# Shaping a minibinder against a DUF814 protein

The target is a DUF814 domain-containing protein from Lentisphaerota, possibly just one domain of it.

Target sequence: MWVYPLPQGWMAYAGKTDADNDLLSCSFARKTDYWFHAHAVPGSHVILRGPENCAPDRMLLELAAGIAAWHSKARHSGSCNVDCTLAVNVSKPPGAPPGTVSLSRSRLLKVKPGLWVDSAAPELF

Its site is a largely hydrophobic patch bordered by positive charges, which an 87-residue minibinder meets mainly through its second helix.

Starting binder: SRRITVKELIELFEEEAKEYYEENGLSDEDFRLMVSEFVLFLVEDLGYDDDDEVDFEDVMEEQKEEMDDEYDEKMWKILERVREKLQ

Backbone model:
Amino acid sequence: MWVYPLPQGWMAYAGKTDADNDLLSCSFARKTDYWFHAHAVPGSHVILRGPENCAPDRMLLELAAGIAAWHSKARHSGSCNVDCTLAVNVSKPPGAPPGTVSLSRSRLLKVKPGLWVDSAAPELF
Amino acid sequence: SRRITVKELIELFEEEAKEYYEENGLSDEDFRLMVSEFVLFLVEDLGYDDDDEVDFEDVMEEQKEEMDDEYDEKMWKILERVREKLQ
């Protein structure tokens, strides 16, 4: 998996493969983690995890969504809709192919694909 | 109507959610999930930033319009408790 340290002690985790995506979504994620995936295109599952009892601001949610769009077939588009929900709301339907999940209580974030480096240097990690 | 920052509203919601969940014998994990869903509601569904000032009654009205399931019903009950604290 890819690991992206974010501001304020947050971390984003992105799957490299369909097997990574299943591991992230079904085992690694905590119920209160935030989950992201580029809408309706192949791409990584992304987990956003913060310090205990901290709420994310809009910037953090958009950074995580941008990472999901970056690690997707929509990487080179000017904007991308990204599914967002809590990890508890992500489930693996019986018999679903690797990397395929079902969502509840999801919404779409419209973001530009990109890594956080557009606003900060990599050494922030 | 009472105006409040999004940050202050999240803090009040968290306080009232904690009391609600303790009073009903529900888990700390379920309490944390409720707070997380409220954050997504304010930030992503309604499009607010932390520093925005909002009319609390507008937030209640929007939540009622989007209310769909038992989870939303619990959120409404917690918002009613917040409203009482603001009065």
């Amino acid at each position: 998996m890819w690991v992206y340290p974010l501001p304020q002690g947050w971390m984003a985790y992105a799957g490299k493969t369909d097997a990574d995506n299943d591991l992230l979504s079904c085992s690694f994620a905590r119920k209160t983690d935030y989950w992201f995936h580029a809408h309706a295109v192949p791409g990584s599952h992304v987990i956003l995890r913060g310090p205990e009892n901290c709420a994310p601001d809009r910037m953090l949610l958009e950074l995580a969504a941008g990472i999901a769009a970056w690690h997707s077939k929509a990487r080179h588009s000017g904007s991308c809709n990204v599914d967002c929900t809590l990890a508890v709301n992500v489930s693996k339907p019986p018999g679903a192919p690797p990397g395929t999940v079902s969502l509840s209580r999801s919404r779409l974030l419209k973001v530009k694909p990109g890594l956080w480096v557009d606003s900060a240097a990599p050494e922030l990690f | 109507s009472r105006r409040i920052t999004v940050k202050e509203l999240i803090e009040l919601f968290e306080e009232e959610a904690k009391e609600y969940y303790e009073e009903n014998g529900l888990s700390d994990e379920d309490f944390r999930l409720m707070v997380s869903e409220f954050v997504l509601f304010l930030v992503e569904d309604l499009g607010y930033d932390d520093d925005d000032e909002v009319d609390f009654e507008d937030v209640m009205e929007e939540q009622k319009e989007e209310m769909d399931d038992e989870y939303d019903e619990k959120m409404w009950k917690i918002l009613e408790r917040v409203r009482e604290k603001l009065q």

Target Y34, L61 and L86 help form the patch, with target K31, R58, R105 and R107 around it. All structures and outcomes here are computed, so they are plausible but untested by experiment. Each variant is compared with the parent sequence, the best design up to that point.

## Helix 2 and the central patch

Problem: What does R to Y at position 32, in helix 2, do?

Solution: The variant ranks worse and is dropped. Tyrosine lies against target N53 and hydrogen-bonds to it, just as arginine does, so the contacts leave the result unexplained.

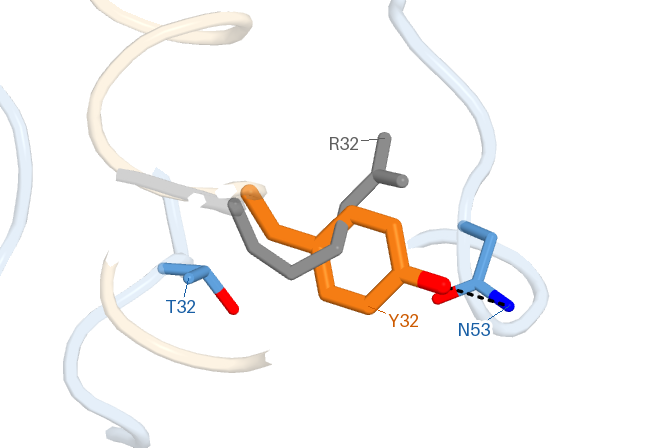
R to Y at position 32, with the old side chain gray, the new one orange, and target T32 and N53 blue. Dashes in these pictures mark polar contacts in a single prediction; the text follows the consensus of the predictions, so the two can differ.

Problem: How does helix 2 take L to G at position 33 together with V to L at position 39?

Solution: The pair is predicted to be harmful. The binder changes pose: position 33 trades target K31, T32 and V88 for a backbone hydrogen bond to target R75, while position 39 moves from target A55 and P56 to K16. Neither replacement can be blamed alone.

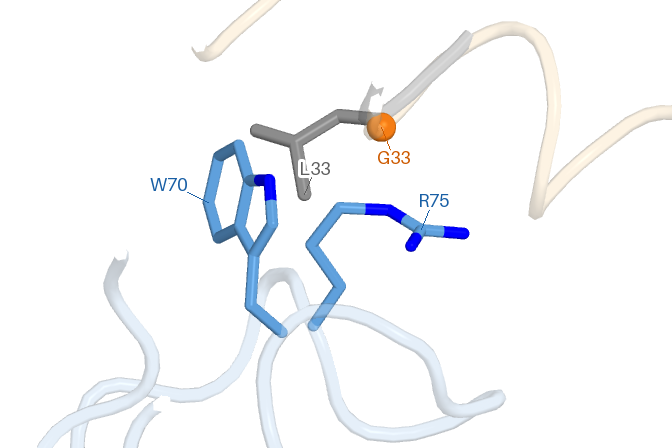
L to G at position 33 near target W70 and R75, with the parent overlaid on the variant's pose.

Problem: What follows from L to M at position 40, also in helix 2?

Solution: This variant is inferior by the score. Methionine keeps target Y34 and R107 and reaches C84, but gives up L61 and L86. Branched leucine probably fits this hydrophobic patch better, even though binder E37 and D45 gain contacts with target R107.

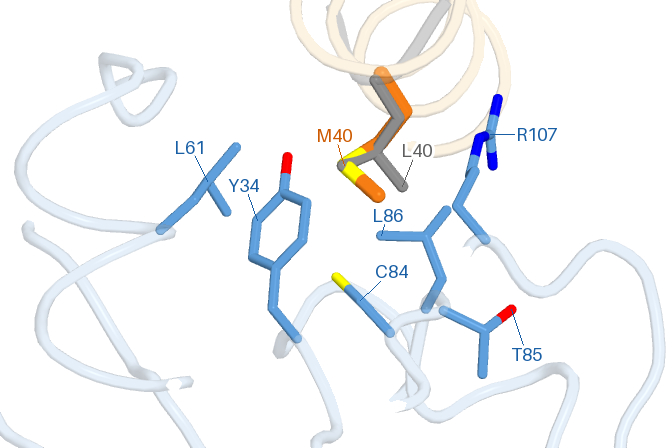
L to M at position 40, among target Y34, L61, C84, L86 and R107.

## The arginine-rich border

Problem: How does D to F at position 69, in a binder loop, fare?

Solution: It ranks far worse. Aspartate forms a salt bridge with target R105, which phenylalanine cannot do. That loss may matter, but the variant cannot be placed reliably on the target, so its contacts are unknown.

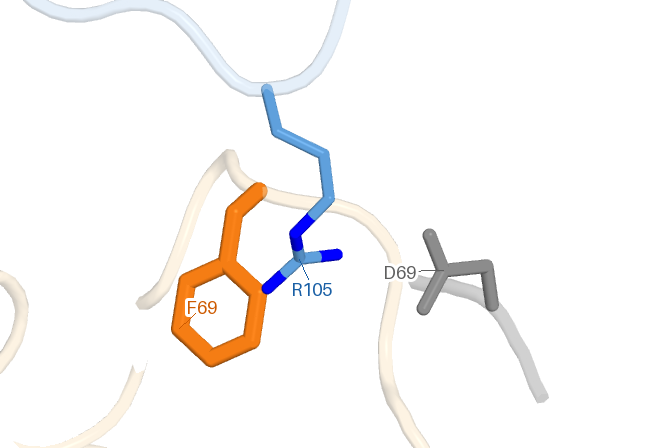
D to F at position 69, overlaid on the parent's pose beside target R105.

Problem: What about E to I at position 44, late in helix 2?

Solution: The replacement is predicted to be beneficial and enters the parent sequence. Glutamate rests against target L61, R107 and L109, and isoleucine against L61, C84 and R107. A nonpolar side chain plausibly suits these mostly greasy neighbours. Elsewhere, binder E37 gains a salt bridge to target R107, and a backbone hydrogen bond to target R58 passes from binder G47 to V43.

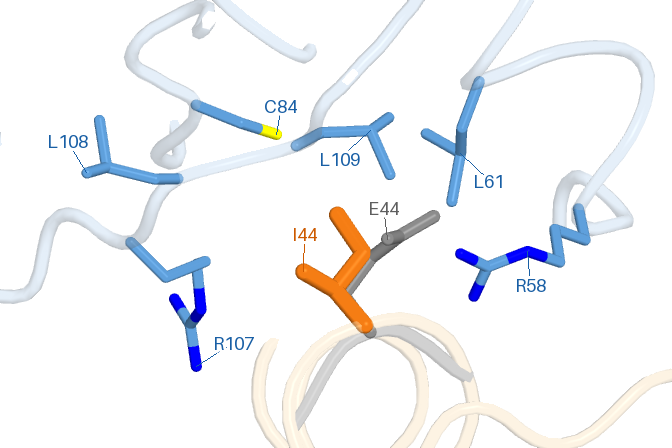
E to I at position 44, with target L61, C84, R107 and L109.

Problem: Does D to S at position 49, in the loop after helix 2, matter?

Solution: It is predicted to be neutral, and the parent sequence stays. Both residues only graze target R58 here, so there seems to be little to lose.

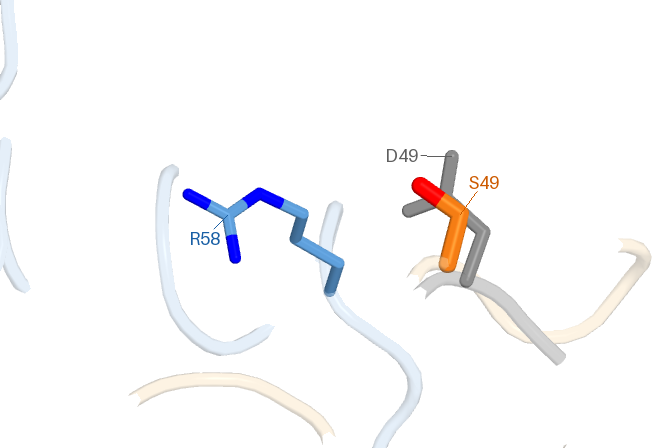
D to S at position 49, beside target R58.

## Helix 2 against the target's loops

Problem: What happens with R to K at position 32?

Solution: The variant ranks about the same and is not kept. Lysine loses the hydrogen bond to target N53 and merely brushes T32, E52 and N53. Since tyrosine keeps that bond yet ranks worse, a flexible, positive side chain may count for more than the bond.

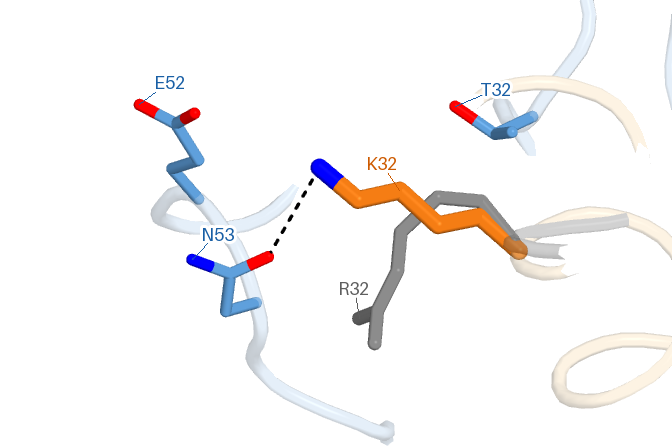
R to K at position 32, near target T32, E52 and N53.

Problem: How does the design respond to S to T at position 36, in helix 2?

Solution: It is far inferior by the score. Both residues touch target Y34 and L86, so the contacts offer no explanation. Threonine's extra methyl group might crowd a close approach or strain the helix.

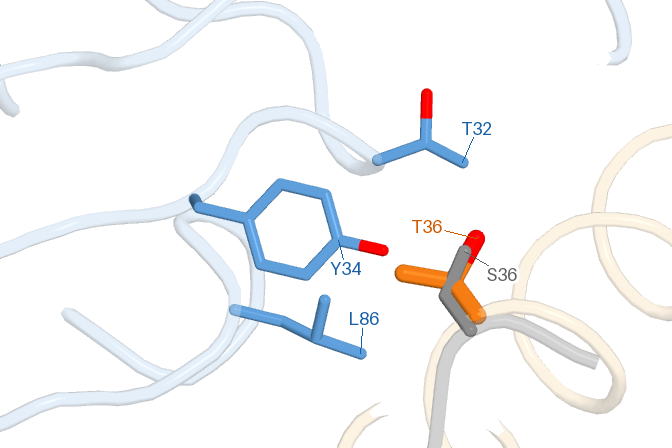
S to T at position 36, with target T32, Y34 and L86.

Problem: What is the effect of L to F at position 33?

Solution: The replacement is predicted to be deleterious. Phenylalanine meets target K31, T32 and V88 as leucine does, but binder E29 no longer lies against target K31. The larger ring may disturb that neighbouring contact.

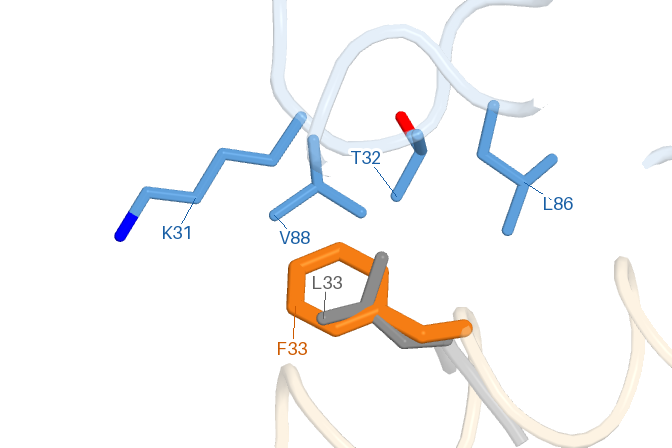
L to F at position 33, among target K31, T32, L86 and V88.

Problem: What does V to P at position 39 do on its own?

Solution: It ranks better and is carried forward. Proline keeps valine's contact with target P56. Binder S36 gains a backbone hydrogen bond to target Y34 and contact with T32, and binder L40 reaches target C84, while binder E37 loses contacts with target L86, N89 and R105. Proline often disrupts helices, but here it may reseat this one favorably.

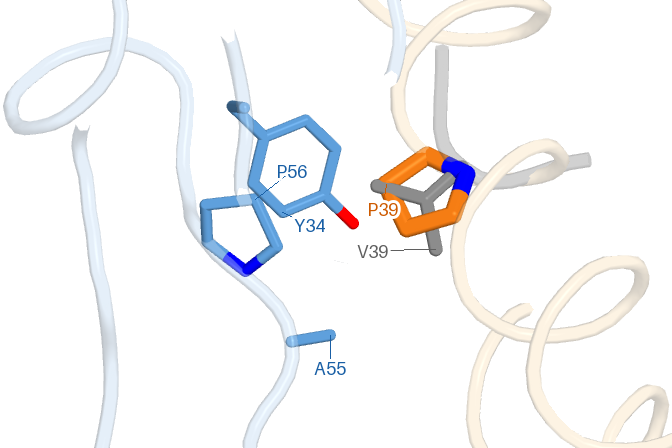
V to P at position 39, beside target Y34, A55 and P56.

Problem: Where does S to W at position 36 leave the design?

Solution: Tryptophan is predicted to be very harmful. It retains serine's contacts and adds packing against target Y34, but binder R32, L33 and I44 lose contacts with target N53, K31 and L61, respectively. Together with the threonine result, this suggests room for only a small residue.

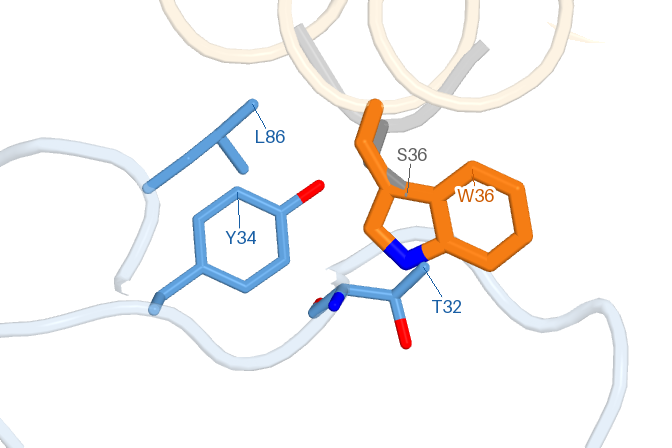
S to W at position 36, with target T32, Y34 and L86.

## Charged edges and their neighbours

Problem: What comes of E to N at position 29, early in helix 2?

Solution: The variant ranks worse. Glutamate lies along target K31 and forms a salt bridge with it, whereas the shorter, uncharged asparagine finds no lasting partner. Binder R32 also loses its hydrogen bond to target N53.

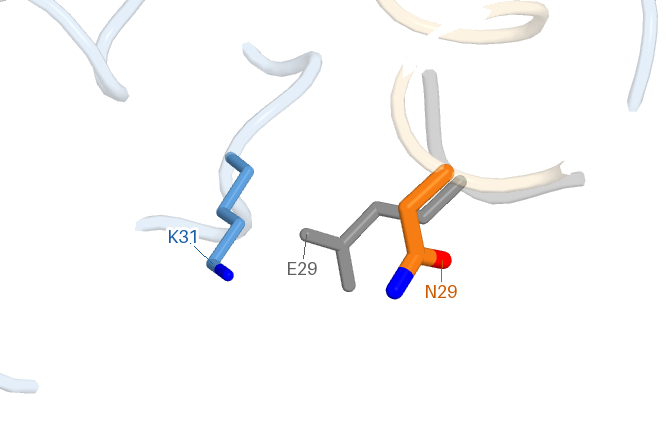
E to N at position 29, near target K31.

Problem: And Y to L at position 48, in the loop after helix 2?

Solution: This is predicted to be harmless, though it is not adopted. The backbone hydrogen bond to target R58 fades to a light touch, and binder D50 also lets go of that arginine. These loop contacts appear dispensable.

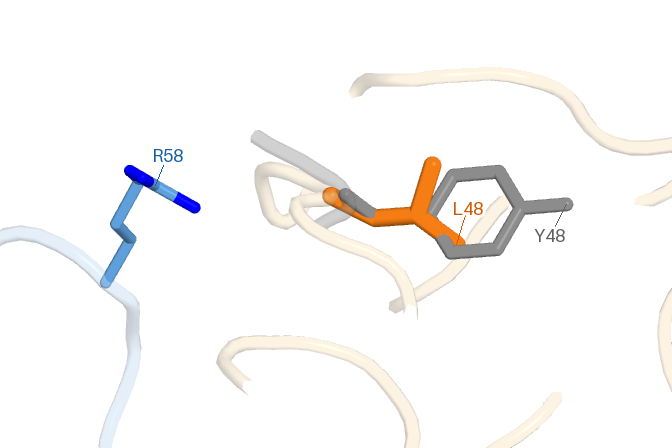
Y to L at position 48, beside target R58.

Problem: How does helix 2 fare with E to D at position 29 plus E to Y at position 37?

Solution: The pair is inferior by the score. Aspartate keeps the charge but loses target K31, perhaps for lack of reach. Tyrosine exchanges salt bridges with target R105 and R107 for a hydrogen bond and packing with R107. Either loss could be responsible.

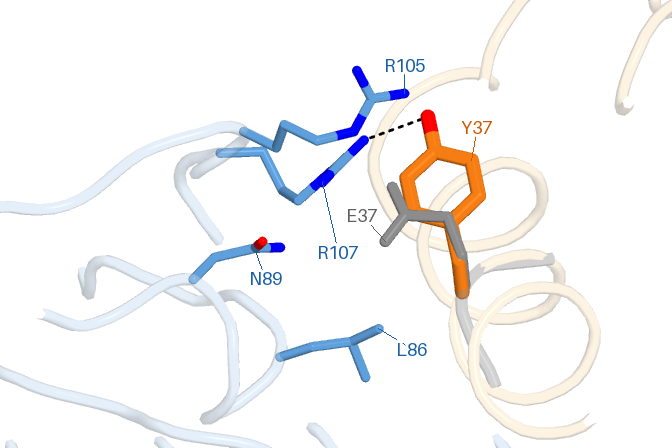
E to Y at position 37, with target L86, N89, R105 and R107.

Problem: What does L to D at position 33 bring?

Solution: It is predicted to be strongly deleterious. Leucine nestles against target K31, T32 and V88, while aspartate only skims T32, L86 and V88. A short, charged group is probably a poor cover for this partly nonpolar surface.

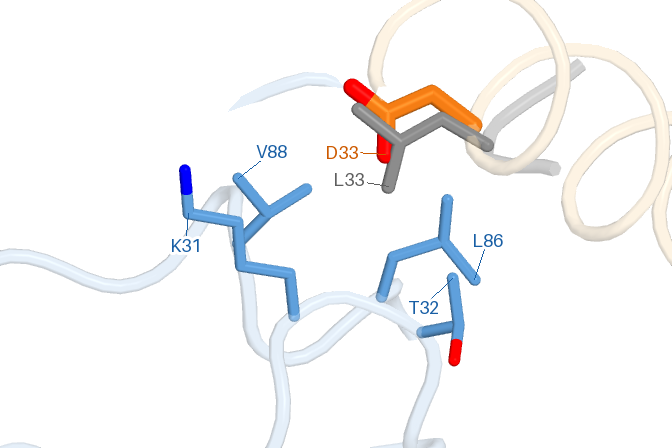
L to D at position 33, among target K31, T32, L86 and V88.

## Around target D57 and R58

Problem: What results from V to H at position 43, in helix 2, with Y to L at position 71, in helix 4?

Solution: The variant is superior by the score and becomes the parent sequence. Histidine keeps valine's packing with target R58 and L61, adds D57, and hydrogen-bonds to the backbone of P56. The backbone bond to target R58 returns to binder G47. Leucine, like tyrosine, leans on target R105. The visible gains cluster around histidine, but neither replacement is tested alone.

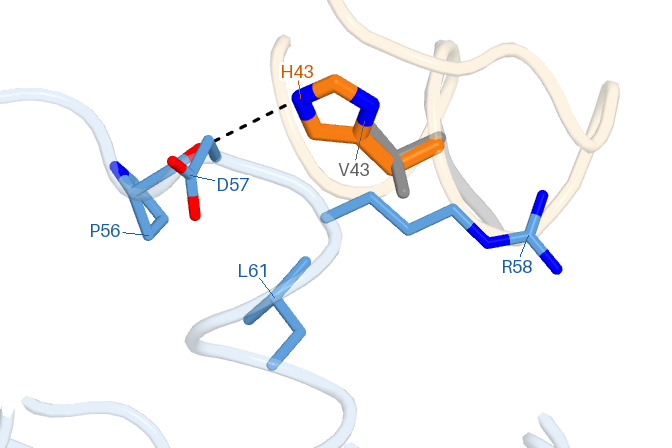
V to H at position 43, with target P56, D57, R58 and L61.

Problem: How does D to S at position 50, a loop residue, compare?

Solution: It ranks about level and is not retained. Aspartate sits near the like-charged target D57 but hydrogen-bonds to the backbone of R58, while serine scarcely reaches either. Reduced repulsion and the lost bond may cancel out.

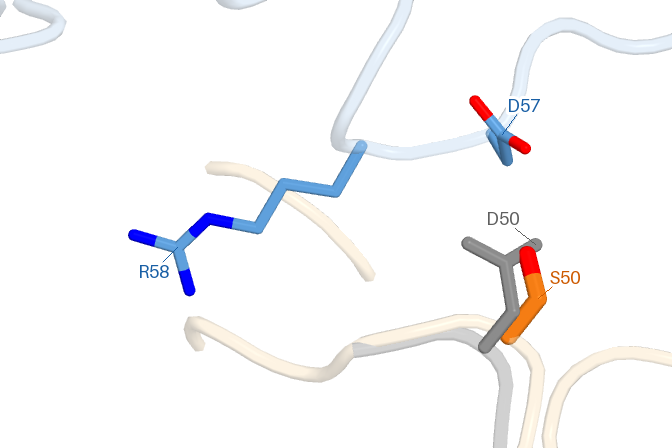
D to S at position 50, beside target D57 and R58.

## What this target wants

The best design carries E to I at position 44, V to P at position 39, V to H at position 43 and Y to L at position 71. It ranks far better than the start, and its interface is predicted with confidence.

Final binder: SRRITVKELIELFEEEAKEYYEENGLSDEDFRLMVSEFPLFLHIDLGYDDDDEVDFEDVMEEQKEEMDDELDEKMWKILERVREKLQ

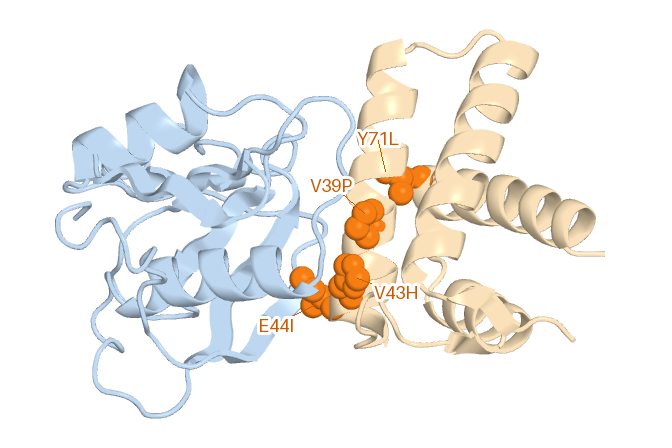
The final complex, with the target pale blue, the binder pale orange and side chains that differ from the start as orange spheres.

The predictions favor a helix with an aliphatic face: binder L33 against target K31, T32 and V88, and binder L40 and I44 on the patch around target L61 and C84. Between them, they favor a small serine at position 36 and proline at 39. Histidine fits at 43, with the caveat that it arrives together with leucine at 71.

Around that core, the modelled interface pairs acids with the positive border: binder E29 with target K31, binder E37 with target R105 and R107, and binder D69 with target R105. Binder position 32 accepts arginine or lysine, and loop positions 48 to 50 tolerate the replacements tried.

The predictions argue against extra bulk at binder position 36, an acid at 33, aromatic rings at 32 or 33, methionine at 40, and giving up the salt bridges at 29 and 69.